# A minibinder against a cyanobacterial CopZ zinc binding domain

The binder covers a patch where helices meet loops on the CopZ zinc binding domain-containing protein from Cyanophyceae. The helices offer a partly nonpolar face, while the neighboring loops carry several basic side chains.

Target: MSDCCTDPLTTAVQSHQHCPRNGAKGKPVPLITLKSLLVPGALAQLNAQQSYRFCASSDCPVVYFGADGQTFEIDRLKVPVFAKDPGPEVPVCYCFDWRRHQLQDPANRHAPDDIAAHIQAKCCGCEVNNPQGRCCLADVQSAIAVSSELSSK

Starting binder: GFFDFDFKEFLSEFRKKVEPKFSDDEADDFLDFIEDFGFGFLLEYLRKNLDDEDDFQDFLRHFFRRNSDNRELTDAFLDFFFRHIRHQ

Predicted complex (target, then binder):
């Protein structure tokens, strides 16, 4: 009974998938993303034989962690990390350089349409530009939605 | 409106369908990927701007091939999605 979803597999999966600093589940990230965005000193320490996850916790300095518990923190990346940086100048869409303050401007409410058009044209390089290794569209939408809430005071 | 079904409800039904076949962690990672991409908005945009179902399917295959690390769940998702819109 106690072995149905048991300690060896469950523990290994949780250890492998959780940020060593804060315990939150990380998101899978392609190795090419780390290869593209780590500064040279950090890149020399990259282990291509393991998988990495992105730590999305905003108050945690860890950006990437490996299955063996290795970490890379914010200062080991070539670019600022949207999930970690609340500032107005941080990119939200790295491929097309949409920054947080721009998305807060109502004149730029068409940004999701512009991004979608580039995605439709297959002109997207998120796996090498975005620290999360993913398309930015949801983050752009989120940033616009938050701005609308703050503006309605 | 445009796309006539609720995308959030669609994802919830997909989650339920794949739960017995895939681990909770695999399904969670995949649905996070779908939500992180803003896929619902992208579908809405594509419906407004593509008039050919083959082009739409080819784009979705290209998109997922470049952006998803879980091939089995990707195949299951696309199969479920195209079956769903065909029955609409």
């Amino acid at each position: 009974m106690s072995d149905c979803c048991t300690d060896p597999l469950t523990t290994a999966v949780q250890s492998h998938q959780h940020c060593p600093r804060n315990g939150a589940k990380g998101k899978p990230v392609p190795l090419i993303t780390l290869k593209s965005l780590l500064v040279p000193g950090a890149l020399a320490q990259l282990n291509a034989q393991q998988s990495y996850r992105f730590c999305a916790s905003s108050d945690c300095p860890v950006v990437y962690f490996g299955a063996d518990g290795q970490t890379f923190e914010i200062d080991r990346l070539k670019v600022p990390v949207f999930a970690k940086d609340p500032g107005p100048e941080v990119p939200v869409c790295y491929c097309f350089d949409w920054r947080r303050h721009q998305l807060q401007d109502p004149a730029n409410r068409h940004a999701p349409d512009d991004i979608a058009a580039h995605i439709q044209a297959k002109c997207c390089g998120c796996e090498v530009n975005n620290p999360q290794g993913r398309c930015c569209l949801a983050d752009v939408q989120s940033a616009i939605a938050v701005s609308s809430e703050l503006s309605s005071k | 409106g445009f796309f006539d079904f609720d995308f959030k409800e669609f994802l919830s039904e997909f989650r339920k369908k794949v739960e017995p076949k895939f681990s909770d962690d695999e399904a969670d990672d995949f649905l996070d990927f779908i939500e992180d991409f803003g896929f619902g908005f992208l579908l809405e945009y594509l419906r407004k701007n593509l008039d050919d179902e083959d082009d739409f399917q080819d784009f979705l295959r290209h998109f997922f091939r470049r952006n998803s690390d879980n091939r089995e769940l990707t195949d299951a998702f696309l199969d479920f999605f195209f079956r769903h819109i065909r029955h609409q």

On binder helix 2, D29 forms salt bridges with target K25 and R53, and D36 with target K27 and R134. Helix 3 lies along the target's helical face from P112 to Q120, and helix 4 reaches target I119, K122 and E127. Every structure here is predicted, and every binding outcome is inferred from those models rather than measured.

Each design is made from, and compared with, the reference, meaning the best design so far. Edited positions always belong to the binder.

## Helix 2 and its neighbors

The first design changes D to G at position 28, D to Q at position 32 and E to Q at position 35. Computed binding goes down sharply. Binder D28 and D32 only graze target K25 and R134, respectively, and E35 has no stable partner, so direct contacts explain little. The variant cannot be placed reliably, perhaps because it sheds negative charge beside basic loops, or because glycine loosens the helix.

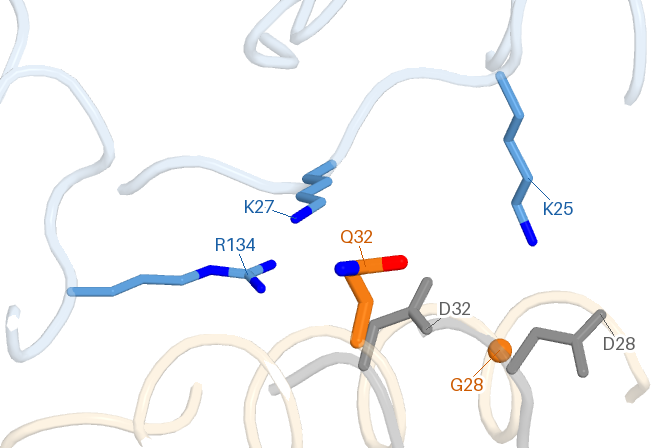
D to Q at position 32 and D to G at position 28 are overlaid on the earlier pose, with old side chains gray, new ones orange and target K25, K27 and R134 blue. Dashes in these pictures mark polar contacts in a single prediction; the text follows the consensus of the predictions, so the two can differ.

With F to W at position 37 and N to Y at position 49, the design underperforms in silico. In the reference, F37 rests on target C135 and N49 brushes target Q120. The larger rings may not fit, though the new pose is too uncertain to tell.

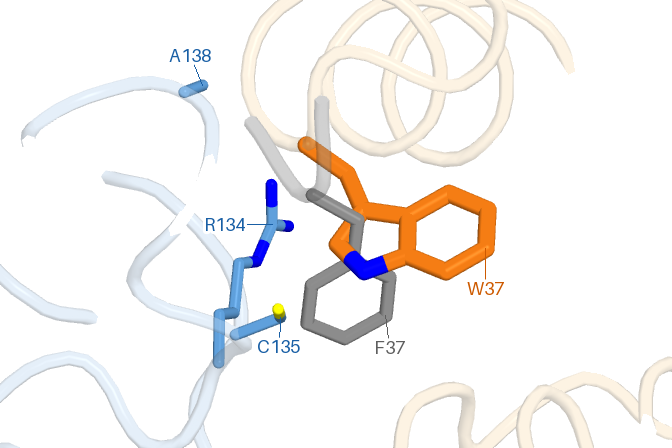
F to W at position 37 is shown with target R134, C135 and A138.

Changing D to N at position 36 and L to F at position 50 leaves computed binding about level, and the reference stays. Binder N36 touches target R134 but gives up the aspartate's salt bridges, while F50 meets target Q120 as leucine does. Binder H62 and R66 also lose their contacts with target K122 and E127, respectively. Either these interactions are dispensable or the phenylalanine offsets their loss.

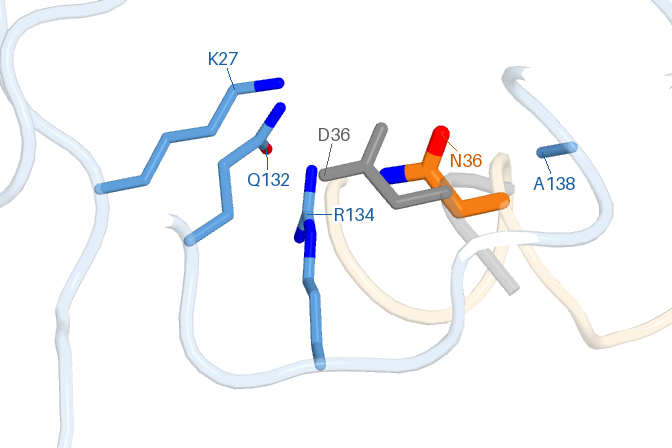
D to N at position 36 is shown with target K27, Q132, R134 and A138.

Next come D to W at position 28, G to K at position 38 and Y to N at position 45. The calculation strongly disfavors them and gives no dependable pose. Binder Y45 spreads across target D113, A116, A117 and Q120, a surface asparagine is probably too small to cover. The lysine might also crowd target L137 and A138, and the tryptophan removes an acid near target K25.

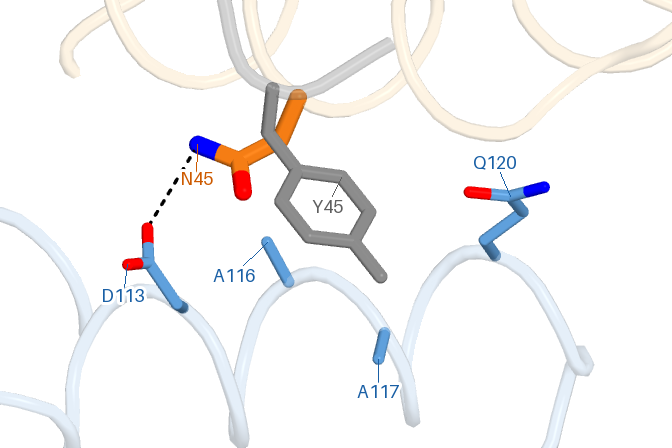
Y to N at position 45 is shown with target D113, A116, A117 and Q120.

The design with D to I at position 36 and R to N at position 66 is expected to be a much weaker binder. Isoleucine cannot pair with target K27 and R134, and asparagine probably lacks the reach that lets binder R66 engage target E127 and the backbone of target C124. Without a trustworthy pose, either edit could be responsible.

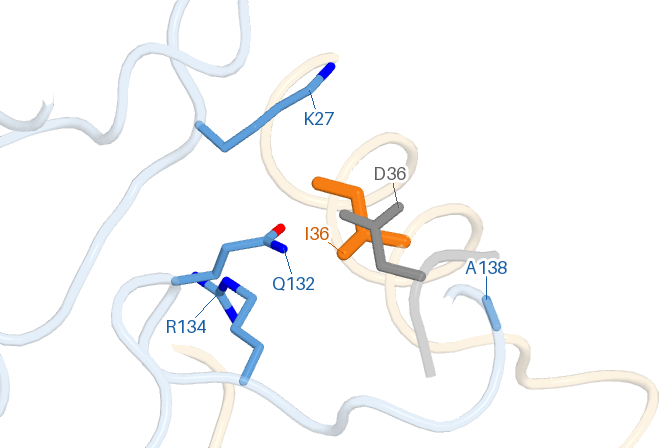
D to I at position 36 is shown with target K27, Q132, R134 and A138.

## Helices 3 and 4 along the helical face

After F to D at position 41 and L to V at position 42, the binder is predicted to bind worse. Its F41 normally nestles among target P112, D113, L137 and Q141, and its L42 against target A116 and I119. The new placement is uncertain, but both edits remove nonpolar bulk, and the aspartate may repel target D113.

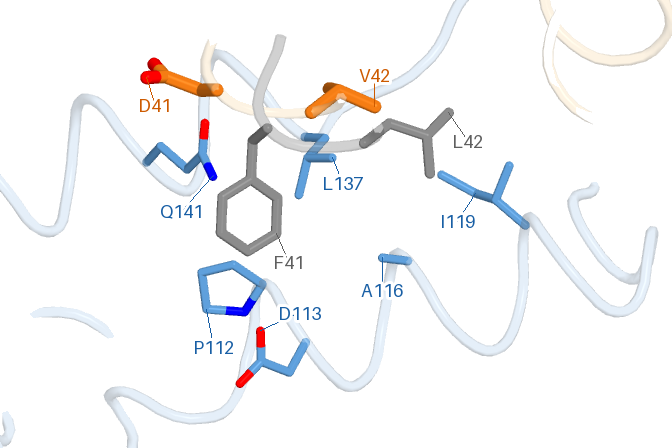
F to D at position 41 and L to V at position 42 are shown with target P112, D113, A116, I119, L137 and Q141.

With H to Y at position 62 and F to H at position 63, the binder is predicted to bind better and becomes the reference. Its Y62 keeps the contact with target K122, and its H63 retains target I119 while adding C135. Binder D69 also settles against target P28. Helix 4 seems to sit more fully on the surface, though neither edit is tested alone.

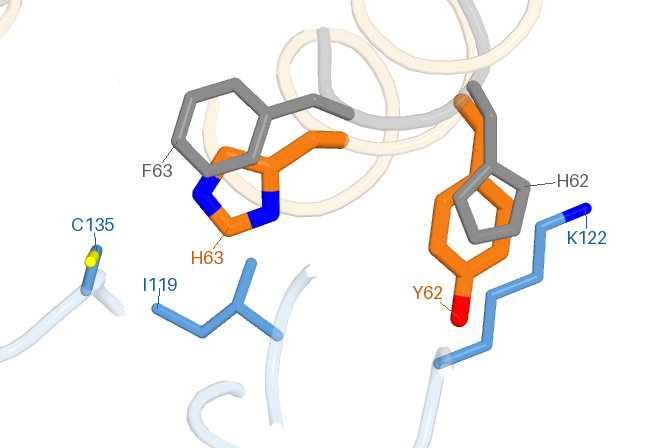
F to H at position 63 and H to Y at position 62 are shown with target I119, K122 and C135.

The following design has F to W at position 33, Y to M at position 45 and N to V at position 49. Computed binding goes down. Binder W33 still only skims target R134, while M45 shifts toward target P112, keeping D113 but leaving A116 and A117. Binder V49 trades a backbone hydrogen bond with target Q120 for simple contact. Other helix 3 contacts fall away, apparently outweighing a new salt bridge from binder K48 to target D113.

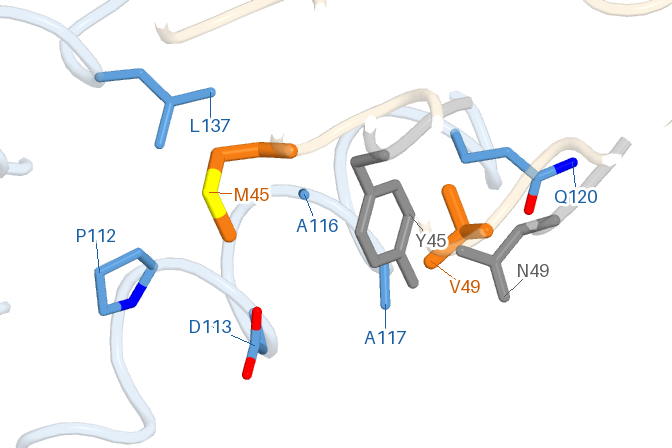
Y to M at position 45 and N to V at position 49 are shown with target P112, D113, A116, A117, Q120 and L137.

Combining D to S at position 29, Y to M at position 45 and L to D at position 50 gives a design that underperforms badly in silico. No reliable pose emerges. Serine cannot keep the salt bridges to target K25 and R53, the ring over the helical face is gone again, and a charge replaces the leucine against target Q120. Any of these could contribute.

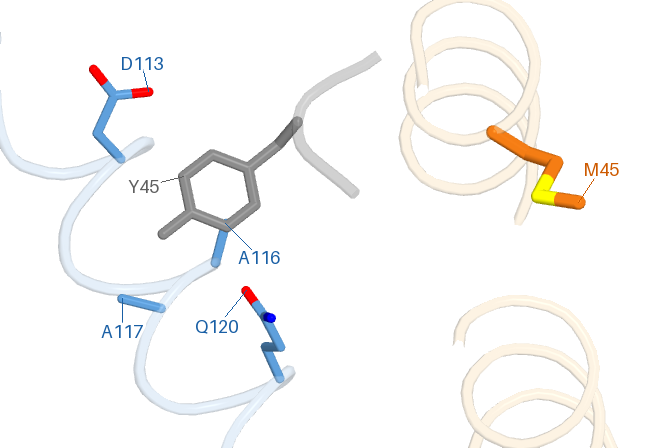
Y to M at position 45 is overlaid on the earlier pose, with target D113, A116, A117 and Q120.

For D to V at position 36 with L to R at position 50, computed binding falls steeply. Valine puts a nonpolar, helix-unfriendly side chain where aspartate pairs with target K27, and arginine may fit poorly against target Q120. Both readings are tentative, since the model cannot settle on a placement.

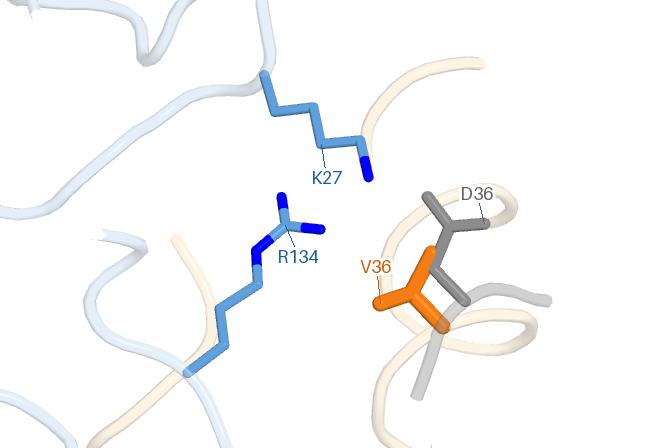
D to V at position 36 is overlaid on the earlier pose, with target K27 and R134.

Another design carries F to M at position 33, F to M at position 59 and D to Q at position 69. The calculation favors it, and all three edits carry forward. Binder M59 preserves the ring's contacts with target I119, Q120 and K122, Q69 reaches target P30 as well as P28, and M33 has no persistent partner. Binder D36 now leans on target R134, and binder L42 on target I119, suggesting that the flexible methionines may let the helices seat better.

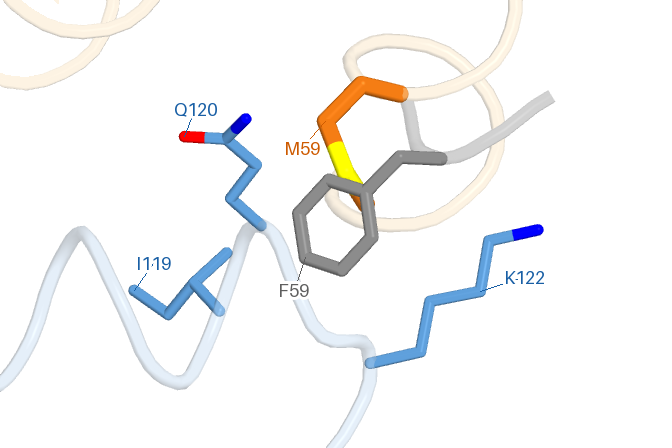
F to M at position 59 is shown with target I119, Q120 and K122.

## The surfaces around target A116 and C135

Changing Y to S at position 45 and L to A at position 46 is expected to give a weaker binder. Its S45 leaves target D113, A116 and A117 and, along with binder N49, hydrogen bonds to target Q120, which A46 still touches. Binder F41 picks up target A116, but binder M59 loses target K122. The new hydrogen bonds seem a poor substitute for the ring's broad coverage.

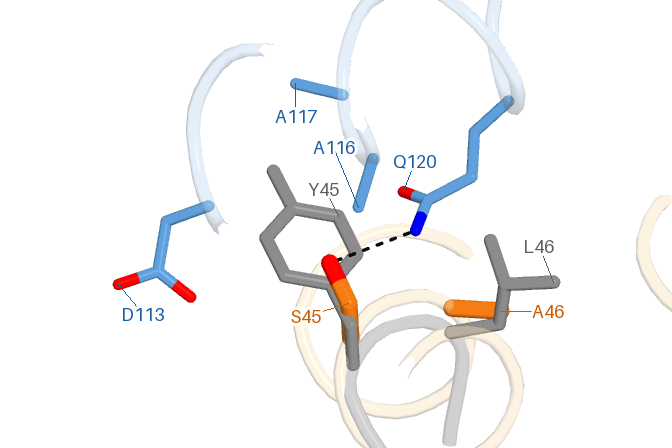
Y to S at position 45 and L to A at position 46 are shown with target D113, A116, A117 and Q120.

With F to I at position 37, L to I at position 43 and Y to W at position 45, the design outperforms the reference in silico and replaces it. Binder W45 covers target D113, A116 and A117, extends to Q120 and hydrogen bonds to D113. Binder I37 keeps the contact with target C135, while position 43 remains without a steady partner. The indole, broad and able to donate a hydrogen bond, is a plausible explanation, but its effect is not isolated.

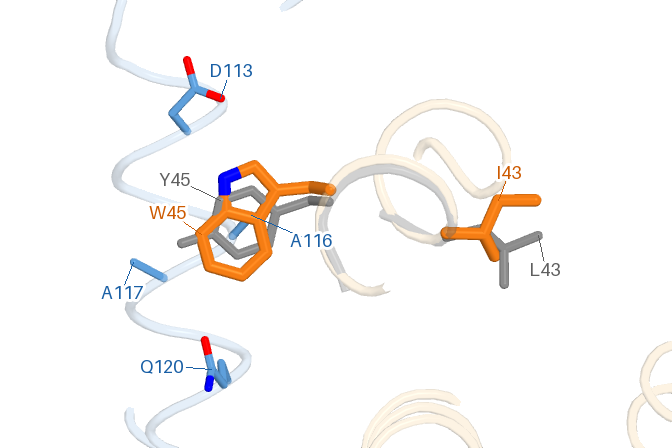
Y to W at position 45 and L to I at position 43 are shown with target D113, A116, A117 and Q120.

Then come I to V at position 37, L to V at position 50 and Y to H at position 62, which the calculation disfavors. These residues still meet target C135, Q120 and K122, respectively, so the contacts do not explain the drop. Each is smaller and may fill its space less well.

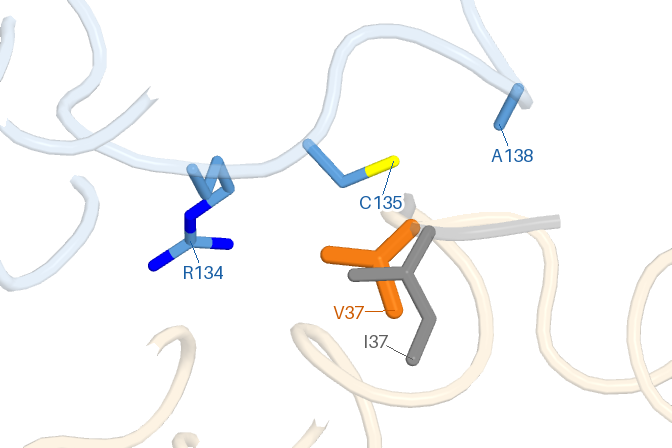
I to V at position 37 is shown with target R134, C135 and A138.

A design with D to K at position 36, I to F at position 37 and L to M at position 46 is predicted to bind far worse. Binder K36 touches target R134 and gains a backbone hydrogen bond with target A138, but the salt bridges to target K27 and R134 vanish. Binder F37 still meets target C135, and M46 drifts from target Q120. Charge repulsion plausibly dominates, despite a new salt bridge between binder D58 and target K122.

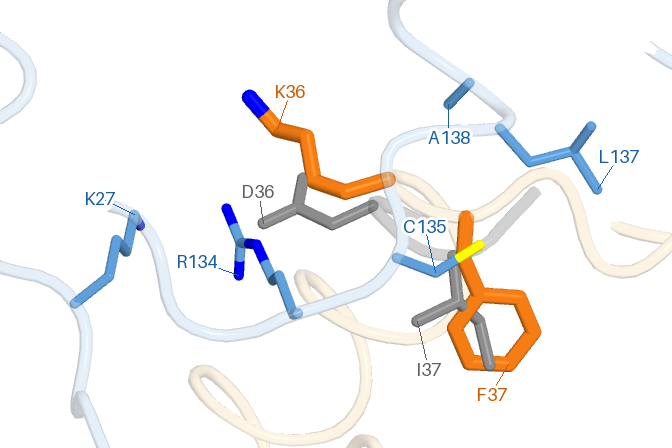
D to K at position 36 and I to F at position 37 are shown with target K27, R134, C135, L137 and A138.

## The whole interface

The best design carries M33, I37, I43, W45, M59, Y62, H63 and Q69. Its interface is confidently modelled, and it is expected to be a much stronger binder than the starting design.

Final binder: GFFDFDFKEFLSEFRKKVEPKFSDDEADDFLDMIEDIGFGFLIEWLRKNLDDEDDFQDMLRYHFRRNSQNRELTDAFLDFFFRHIRHQ

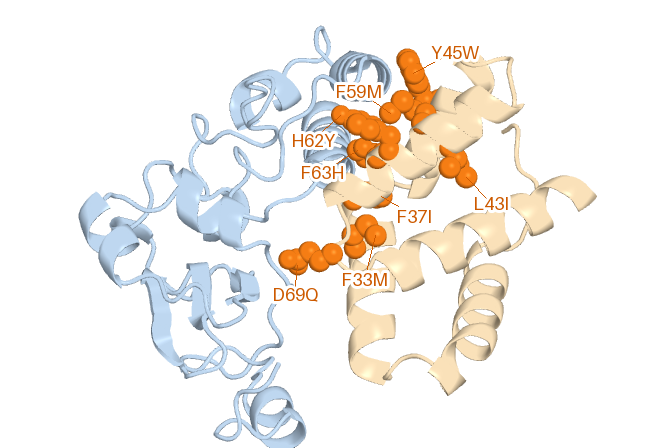
The final complex is shown with the target pale blue, the binder pale orange and side chains that differ from the start as orange spheres.

The predictions favor an acidic helix 2, with binder D29 facing target K25 and R53 and binder D36 facing target K27 and R134. Asparagine appears tolerable at position 36, whereas designs with isoleucine, valine or lysine there fare much worse. Against the helical face, they favor binder F41 and a broad aromatic at position 45, with tryptophan in the best design. Around these, they favor nonpolar side chains at binder positions 37, 50 and 59, tyrosine and histidine at 62 and 63, and long polar side chains at 66 and 69 reaching the target's loops.

Because the edits come in groups, these preferences remain inferences. The calculations argue against stripping acids from helix 2, removing the rings at positions 41 and 45, placing a charge at position 50, or trimming positions 37, 50 and 62 together.